# Mutations in a minibinder against a DUF2591 domain-containing protein

The target is a DUF2591 domain-containing protein from Gammaproteobacteria.

Target sequence: MNVNQLSHEQLDYWVARARCIALTPAAEGAGYLYTPQPGLAPRRWAPSRYWSRGGPIIEAAHIDLNWDWESSGQWSASMDPDINTQGGTMLEAAMRAYVISQLGDEVG

Starting binder sequence: MSRELRRKRRLVRDFFKNTFYEAYEVYEENSEFFDKLVSGKKPTEKEINQFLKDMKNLKKFQKLNFKKLLKEVL

Predicted starting complex, target first:
């Protein structure tokens, strides 16, 4: 599946795969849970929506973010010379770039 | 600055950064609850209970990681 076509829940899944984070499906709705550390309750894994999980990835991976004035108000993310992605939020664009950088532009 | 001092300073800094990230995730997980509070609407009992559960989990996180920090710097 092309990374540019992933929903934000699918994107979150592949971010976890790239980071070797074990997930379980959420009992209700779309989405996934992870355990922050042994002994703690599982919680939602959502780096494409939560700055607390996506922000550290942006910082560590040196993901560039830019507001695209000329394309109906989208965020663009870039990494390395040829990774360029877009999303409706900074986190969505950045996590898409991150997945491509780790796994390539086709997953699944 | 010695390698041991730099290592200990990094461990302390990381402890606080990770605590900030965990606390902020409680907010992000419960954003609908907080949106209701600031707009003067009543949250549901489910939303209140979820927030209280997340606060208990945050306290447990802090306790476990502070104990780990002490073992690694002392």
């Amino acid at each position: 599946m092309n990374v540019n076509q992933l929903s934000h829940e699918q994107l979150d899944y592949w971010v976890a795969r790239a980071r070797c984070i074990a997930l379980t499906p959420a009992a209700e709705g779309a989405g996934y849970l992870y355990t922050p550390q042994p002994g703690l309750a599982p919680r939602r894994w959502a780096p494409s929506r939560y700055w607390s999980r996506g922000g550290p990835i942006i910082e560590a991976a040196h993901i560039d973010l830019n507001w695209d004035w000329e394309s109906s108000g989208q965020w663009s993310a870039s990494m390395d010379p040829d990774i360029n992605t877009q999303g409706g939020t900074m986190l969505e664009a950045a996590m898409r770039a991150y997945v491509i950088s780790q796994l390539g532009d086709e997953v699944g | 600055m010695s390698r041991e001092l730099r290592r200990k300073r990094r461990l302390v800094r990381d402890f606080f950064k990770n605590t900030f990230y965990e606390a902020y995730e409680v907010y992000e997980e419960n954003s609908e609850f907080f949106d209701k509070l600031v707009s003067g609407k009543k949250p549901t009992e489910k939303e209140i209970n979820q927030f209280l559960k997340d606060m208990k989990n945050l306290k447990k996180f802090q306790k476990l990681n502070f104990k780990k920090l002490l073992k690694e710097v002392l």

All structures and binding outcomes here are computed predictions, not laboratory measurements.

## 1. p.Tyr21Trp/p.Asn57Glu

In the binder's first helix, Tyr21 rests against target Ser52 and Pro56 and hydrogen-bonds through its backbone to target Arg53. Asn57, in the second helix, only grazes target Leu40 and Ala41.

Predicted binding after these mutations is better than that of the starting binder, and this becomes the working design. Trp21 covers Trp51, Ser52, Gly55 and Pro56 on a target helix, while Glu57 lies against target Ala41 and hydrogen-bonds to its backbone. The larger ring plausibly suits the surface left open by glycine, but neither mutation can be credited alone.

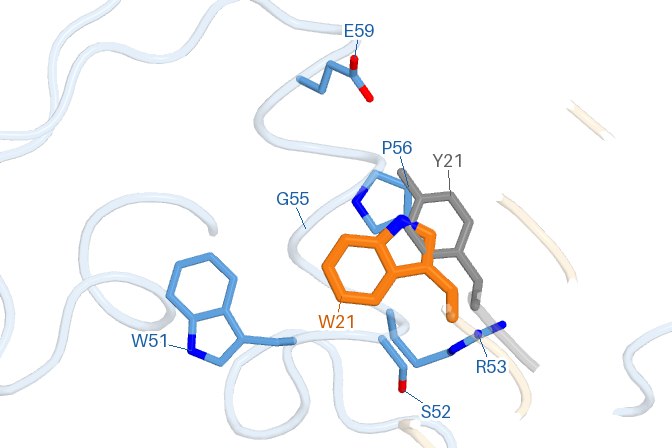
The p.Tyr21Trp site, with the old side chain gray, the new one orange, and target residues including Trp51, Ser52, Gly55 and Pro56 blue. Here and below, any dashes link polar atoms that lie close in one sampled model; the text follows the consensus of the predictions, so the two can differ.

## 2. p.Glu28Pro/p.Lys60Asn/p.Leu64Phe

Binder Glu28, in the first helix, touches target Tyr50 and hydrogen-bonds to the backbone of target Trp51 and Ser52 and to the Ser52 side chain. In the second helix, Lys60 contacts target Leu40, and Leu64 brushes target Gln37 and Pro38.

Modelled affinity stands far below that of the working design, which is retained. The variant cannot be placed reliably on the target. Proline removes a hydrogen-bonding carboxylate and tends to disrupt helices, making it the likeliest cause, although the other mutations may contribute.

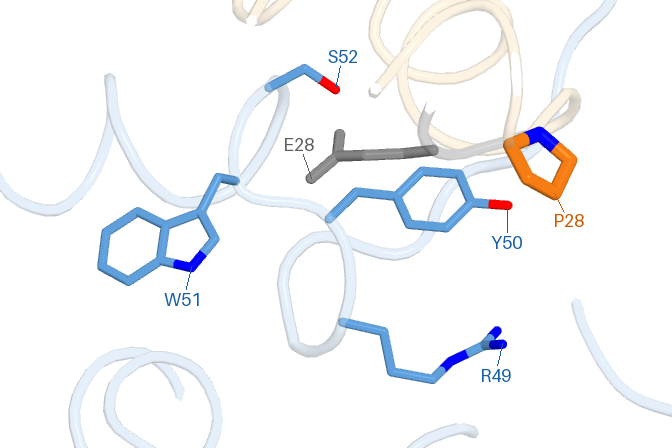
The p.Glu28Pro mutation, overlaid on the earlier design's pose beside target Tyr50, Trp51 and Ser52.

## 3. p.Glu57Ser

Binder Glu57 lies against Ala41 in a target loop and hydrogen-bonds to its backbone.

Against the working design, serine is predicted to leave a much poorer binder, so Glu57 stays. No dependable bound arrangement emerges. Lost reach and lost negative charge near target Arg43 may both matter, though the local contacts hardly explain so large an effect.

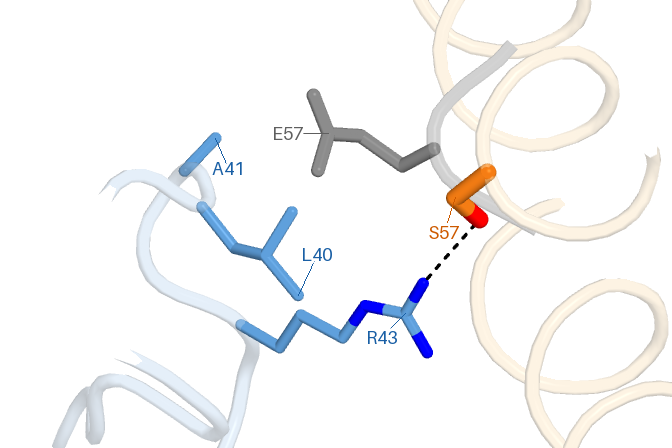
The p.Glu57Ser mutation with target Leu40, Ala41 and Arg43.

## 4. p.Glu25Ala

Glu25, in the binder's first helix, forms salt bridges with target Arg43 and Arg53 and leans on target Ser52 and Arg53.

The variant's affinity, compared with that of the working design, is predicted to be higher, and the mutation is carried forward. Ala25 scarcely reaches the target. Binder Glu29, a turn away, moves its salt bridge from target Arg44 to Arg43 and trades a hydrogen bond with target Tyr50 for one with the Arg44 backbone. Thinning a cluster of acids may let a neighbour settle more favorably.

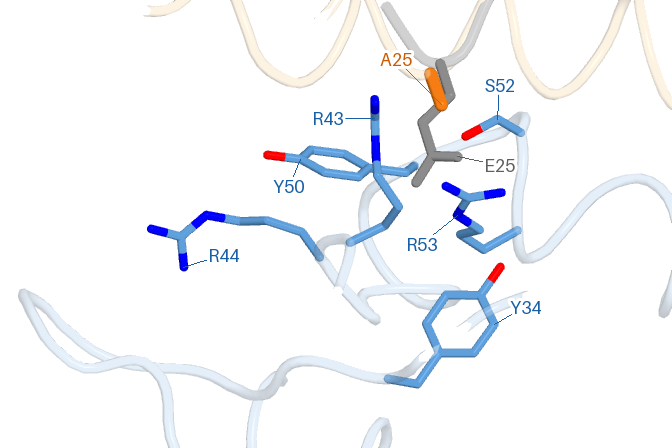
The p.Glu25Ala mutation among target Arg43, Arg44, Tyr50, Ser52 and Arg53.

## 5. p.Val26Lys

Binder Val26, in the first helix, makes only glancing contact with target Arg43.

Computed binding after the mutation is far worse than that of the working design, and valine is kept. Lys26 brings a positive charge close to target Arg43, and binder Glu29 loses its hydrogen bond to the backbone of target Arg44. Charge repulsion is the probable cause.

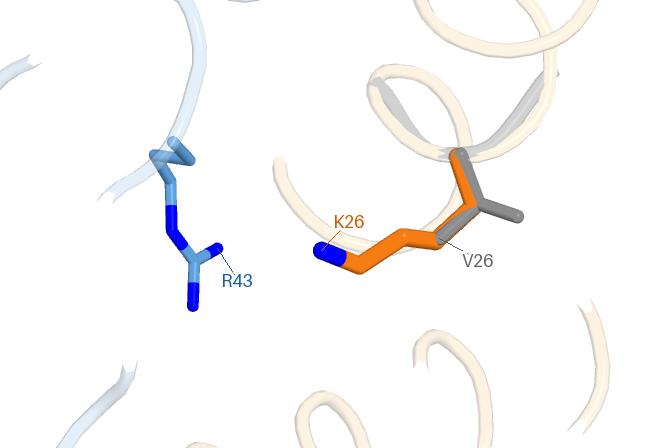
The p.Val26Lys mutation beside target Arg43.

## 6. p.Trp21Ser

Binder Trp21 spreads across target Trp51, Ser52, Gly55 and Pro56.

Predicted affinity after the mutation stands far below that of the working design, so tryptophan remains. Ser21 hydrogen-bonds to the backbone of target Ser52 but gives up the ring's packing. A small polar group apparently cannot replace the burial of a broad surface.

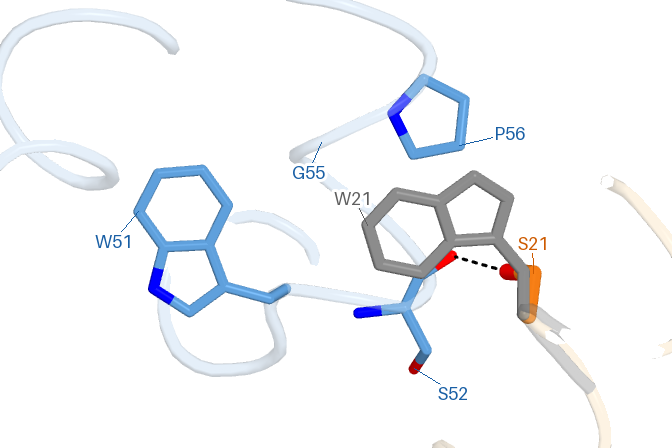
The p.Trp21Ser mutation with target Trp51, Ser52, Gly55 and Pro56.

## 7. p.Lys17Glu/p.Glu22Lys/p.Phe61Lys

In the binder's first helix, Lys17 forms a salt bridge with target Glu59, and Glu22 pairs with target Arg43 and Arg53. Phe61, in the second helix, rests on target Leu40.

These mutations are predicted to leave a far poorer binder than the working design, and none is kept. The variant's position on the target is uncertain. Both reversals would set like charges together, and Lys61 would put a charge against a nonpolar side chain; any of these could be responsible.

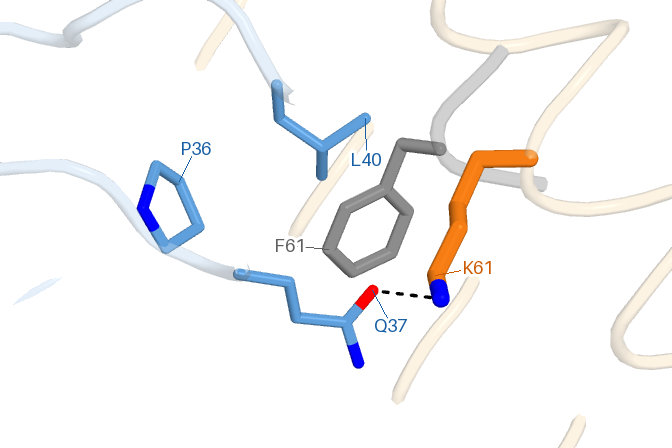
The p.Phe61Lys mutation with target Pro36, Gln37 and Leu40.

## 8. p.Lys17Ile/p.Tyr24Leu

Binder Lys17 pairs with target Glu59, while Tyr24, further along the first helix, lies against target Trp51 and Ser52.

The variant's expected affinity is about the same as that of the working design, which stays in place. Ile17 makes no lasting contact, and Leu24 touches the same residues as tyrosine. The salt bridge and the aromatic ring both seem dispensable, although opposing effects could be cancelling.

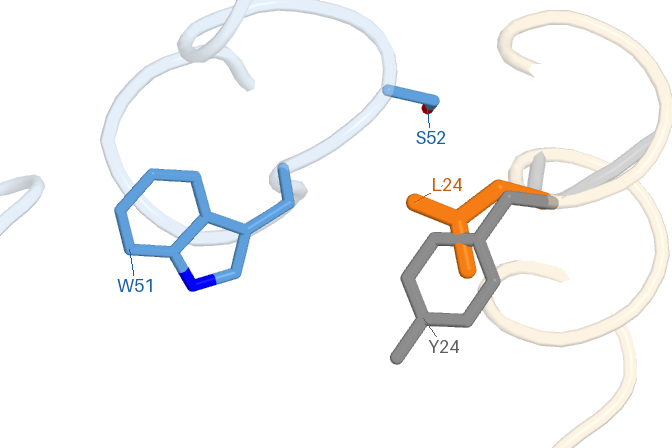
The p.Tyr24Leu mutation beside target Trp51 and Ser52.

## 9. p.Tyr24Leu/p.Glu57Asp/p.Glu72Lys

Binder Tyr24 contacts target Trp51 and Ser52, and Glu57 touches target Ala41 and hydrogen-bonds to its backbone. Glu72, near the end of the binder's second helix, has no persistent target partner.

Predicted binding is better than that of the working design, and all three mutations are carried forward. Leu24 preserves the packing, Asp57 stays against target Ala41 without the hydrogen bond, and Lys72 still has no partner. Binder Asp54 now rests against target Arg43 and forms a salt bridge with it. The shorter acid at 57 may let the second helix approach that arginine, but the gain cannot be assigned to one mutation.

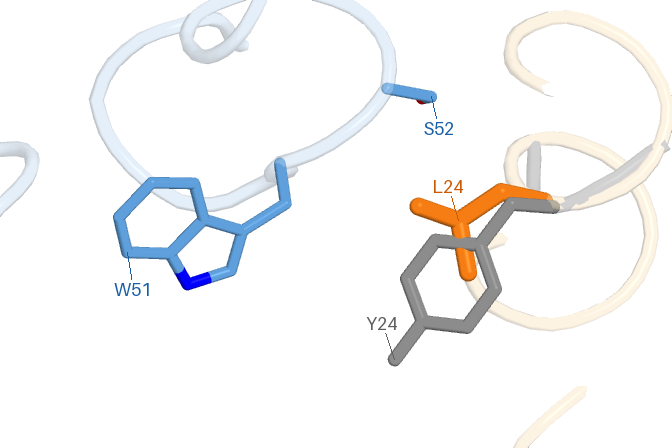
The p.Tyr24Leu mutation in this design, with target Trp51 and Ser52.

## 10. p.Glu28Asp/p.Lys46Arg/p.Lys53Tyr

Binder Glu28 lies against target Tyr50 and hydrogen-bonds to target Trp51 and Ser52. In the second helix, Lys46 grazes the target's own Glu28, and Lys53 just reaches target Ala41.

Computed affinity stands below that of the working design, and the mutations are dropped. Arg46 gains a salt bridge with target Glu28 and Tyr53 settles on target Ala41, but Asp28 loses the bond to the backbone of target Trp51. Aspartate's shorter reach may cost more than the new contacts supply, though the effects are not separated.

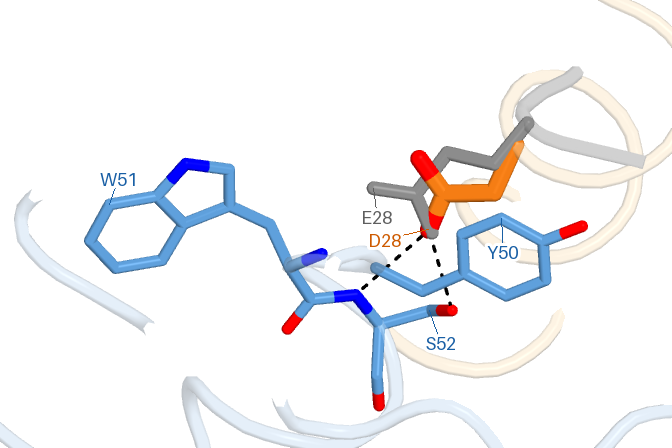
The binder's p.Glu28Asp mutation with target Tyr50, Trp51 and Ser52.

## 11. p.Glu22Ser/p.Glu29Gln

Binder Glu22 pairs with target Arg53. Glu29, also in the first helix, forms a salt bridge with target Arg43, hydrogen-bonds to the backbone of target Arg44, and lies against that residue and target Tyr50.

Against the working design, the pair is predicted to leave a much poorer binder, so both glutamates stay. Ser22 only brushes target Arg43, while Gln29 touches target Arg43 and Arg44 with neither salt bridge nor hydrogen bond. Neutralizing two acids probably removes much of the attraction to this basic patch.

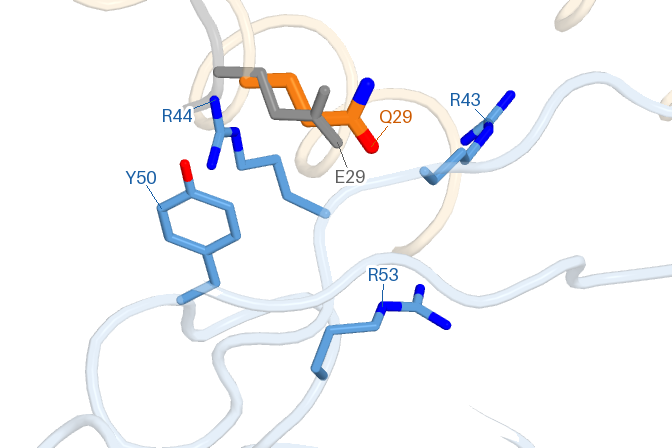
The p.Glu29Gln mutation among target Arg43, Arg44, Tyr50 and Arg53.

## 12. p.Glu29Arg

Binder Glu29, which engages target Arg43, Arg44 and Tyr50, here changes alone.

The variant's modelled affinity is far lower than that of the working design, and it is set aside. Arg29 sits near the like charge of target Arg44, and binder Asp54 and Asp57 lose their contacts with target Arg43 and Ala41, respectively. Repulsion at the first helix seems to unsettle the second as well.

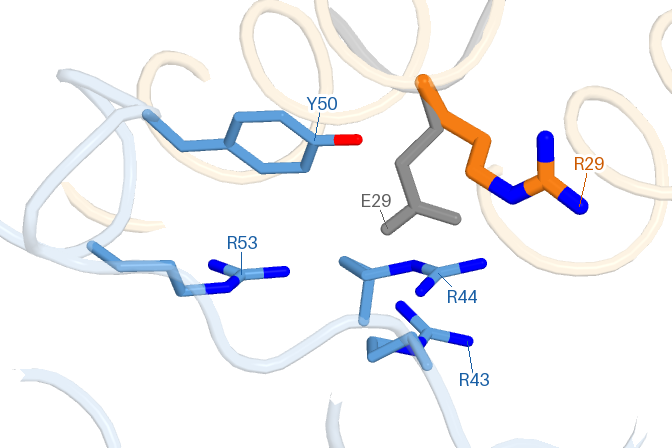
The p.Glu29Arg mutation with target Arg43, Arg44, Tyr50 and Arg53.

## 13. p.Glu28Asp/p.Glu29Asp

Both binder glutamates hydrogen-bond to the target backbone, Glu28 at Trp51 and Ser52, and Glu29 at Arg44.

Predicted binding after shortening both is far worse than that of the working design, which is retained. Asp28 still bonds to target Ser52 and Asp29 still pairs with target Arg43, but the backbone bonds to target Trp51 and Arg44 disappear. Because charge is unchanged, side-chain length is the likely explanation.

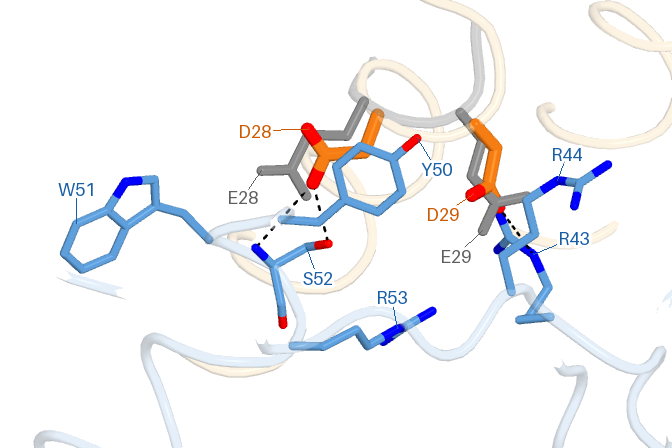
The p.Glu28Asp/p.Glu29Asp mutations with target Arg43, Arg44, Tyr50, Trp51 and Ser52.

## 14. p.Ala25Val/p.Glu29Ala

Binder Ala25 lightly touches target Arg43, Ser52 and Arg53, while Glu29 makes its polar contacts with target Arg43 and Arg44.

Expected affinity stands far below that of the working design, and neither mutation is kept. Val25 meets target Tyr50 and Arg53, and Ala29 meets target Arg44 and Tyr50, but target Arg43 loses its salt bridges to binder positions 29 and 54. Nonpolar packing seems a poor substitute for the carboxylate, although valine may carry its own cost.

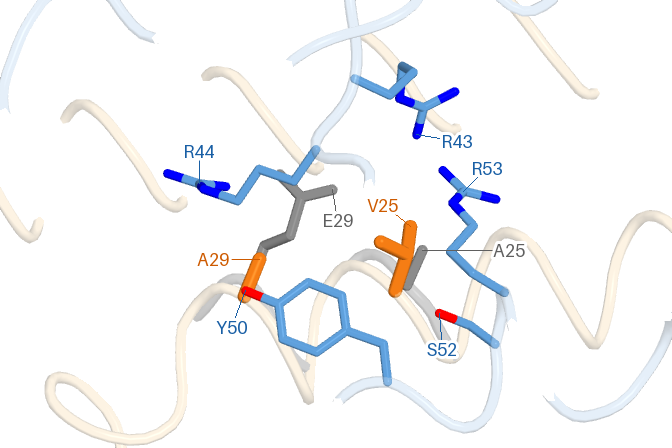
The p.Ala25Val/p.Glu29Ala mutations with target Arg43, Arg44, Tyr50 and Arg53.

## 15. p.Leu64Arg

Leu64, in the binder's second helix, rests against Gln37 and Leu40 in a target loop.

Against the working design, arginine is predicted to leave binding essentially unchanged, and leucine stays. Arg64 keeps the contact with target Leu40 and hydrogen-bonds to the backbone of target Pro38. That bond may offset the lost packing against target Gln37.

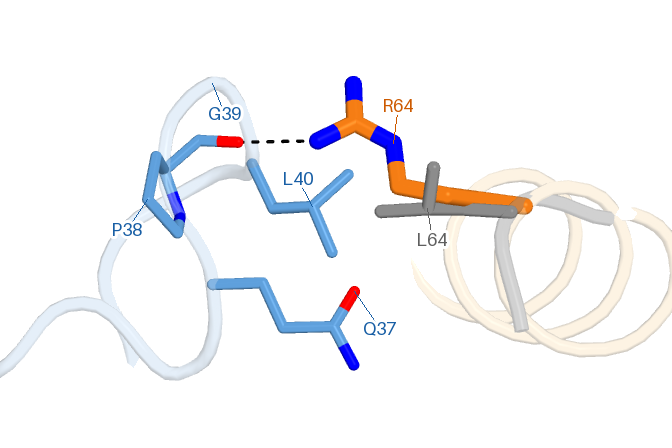
The p.Leu64Arg mutation beside target Gln37, Pro38, Gly39 and Leu40.

## 16. p.Lys17Gln/p.Glu28Leu

Binder Lys17 pairs with target Glu59, and binder Glu28 touches target Tyr50 while hydrogen-bonding to target Trp51 and Ser52.

The variant's computed affinity is far lower than that of the working design, so it is discarded. The complex cannot be modelled with confidence. Since design 8 tolerates losing Lys17, suspicion falls on Leu28, whose side chain cannot form hydrogen bonds.

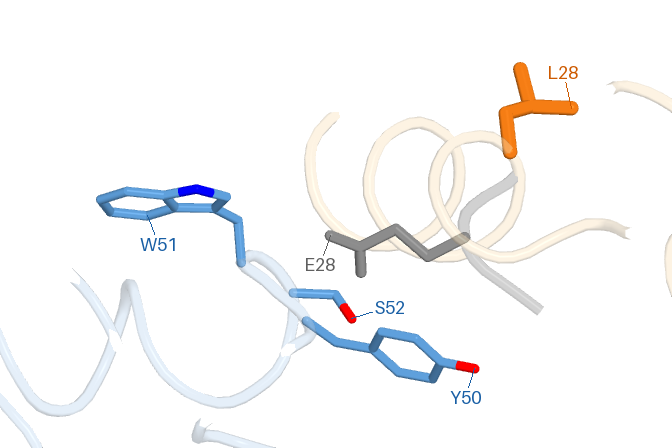
The p.Glu28Leu mutation, overlaid on the earlier design's pose beside target Tyr50, Trp51 and Ser52.

## 17. p.Leu64Lys

Binder Leu64 again starts in contact with target Gln37 and Leu40.

Predicted binding after the mutation is on par with that of the working design, which keeps leucine. Like arginine, Lys64 lies against target Leu40 and hydrogen-bonds to the backbone of target Pro38. The hydrocarbon stem of either basic residue can apparently stand in for leucine.

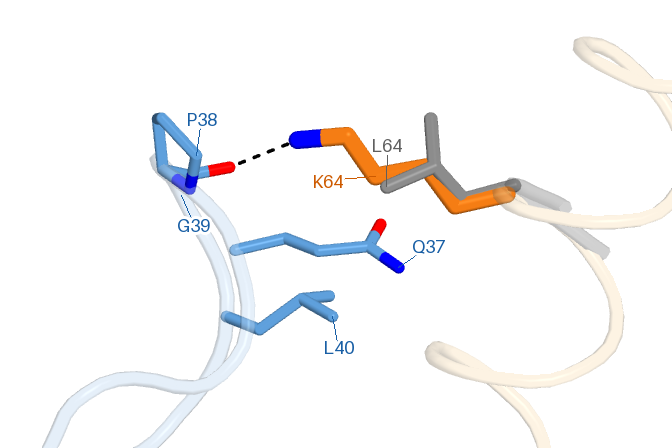
The p.Leu64Lys mutation beside target Gln37, Pro38, Gly39 and Leu40.

## 18. p.Glu4Arg/p.Ala25Gly

Glu4, early in the binder's first helix, makes no consistent target contact, and Ala25 only skims target Arg43, Ser52 and Arg53.

Modelled affinity stands about level with that of the working design, and the mutations are not adopted. Arg4 finds no partner, and Gly25 is as marginal as alanine, suggesting that neither replaced side chain contributes much.

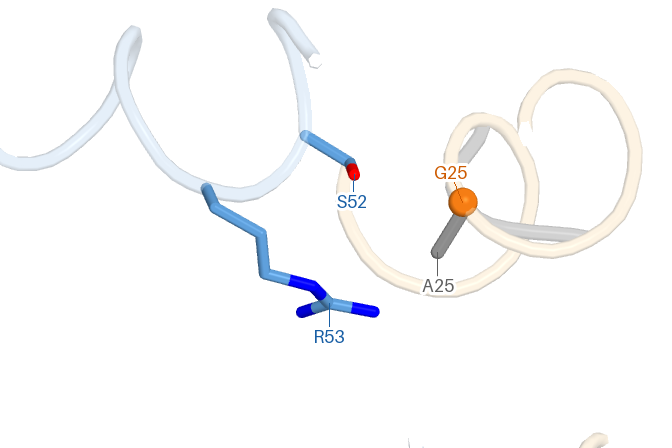
The p.Ala25Gly mutation with target Ser52 and Arg53.

## What this target wants from a binder

The best overall is design 9, which differs from the start by p.Tyr21Trp/p.Tyr24Leu/p.Glu25Ala/p.Asn57Asp/p.Glu72Lys and is predicted to bind far better.

Final binder sequence: MSRELRRKRRLVRDFFKNTFWEALAVYEENSEFFDKLVSGKKPTEKEINQFLKDMKDLKKFQKLNFKKLLKKVL

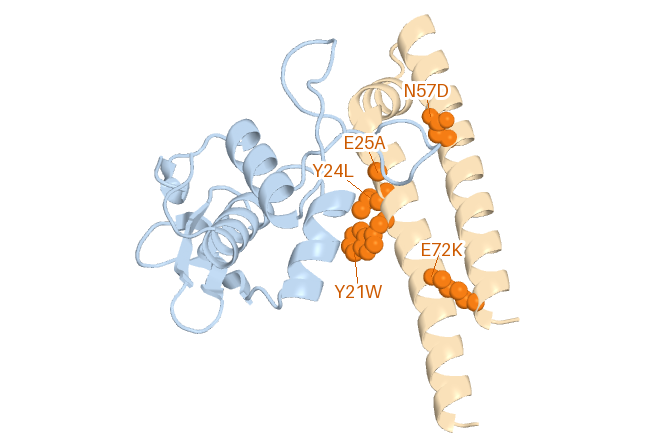
The whole final complex, with the target pale blue, the binder pale orange, and side chains that differ from the start as orange spheres.

On the binder's first helix, the predictions favor three anchors: a broad tryptophan ring at 21 over the target helix, glutamate at 28 reaching the backbone of target Trp51 and Ser52, and glutamate at 29 engaging target Arg43 and Arg44. An acid at 22 pairs with target Arg53, leucine or tyrosine serves at 24, and a small residue suits 25.

On the second helix, they favor an acid at 57 against target Ala41, accompanied by Asp54 at target Arg43, Phe61 at target Leu40 and Asn65 at target Gln37, though these last three are not tested individually. Binder position 64 accepts leucine, arginine or lysine, and the salt bridge from 17 appears optional.

The predictions disfavor positive charge facing the target's arginines, notably at binder positions 26 and 29, serine at 21 or 57, and designs that shorten or neutralize the glutamates at 28 and 29.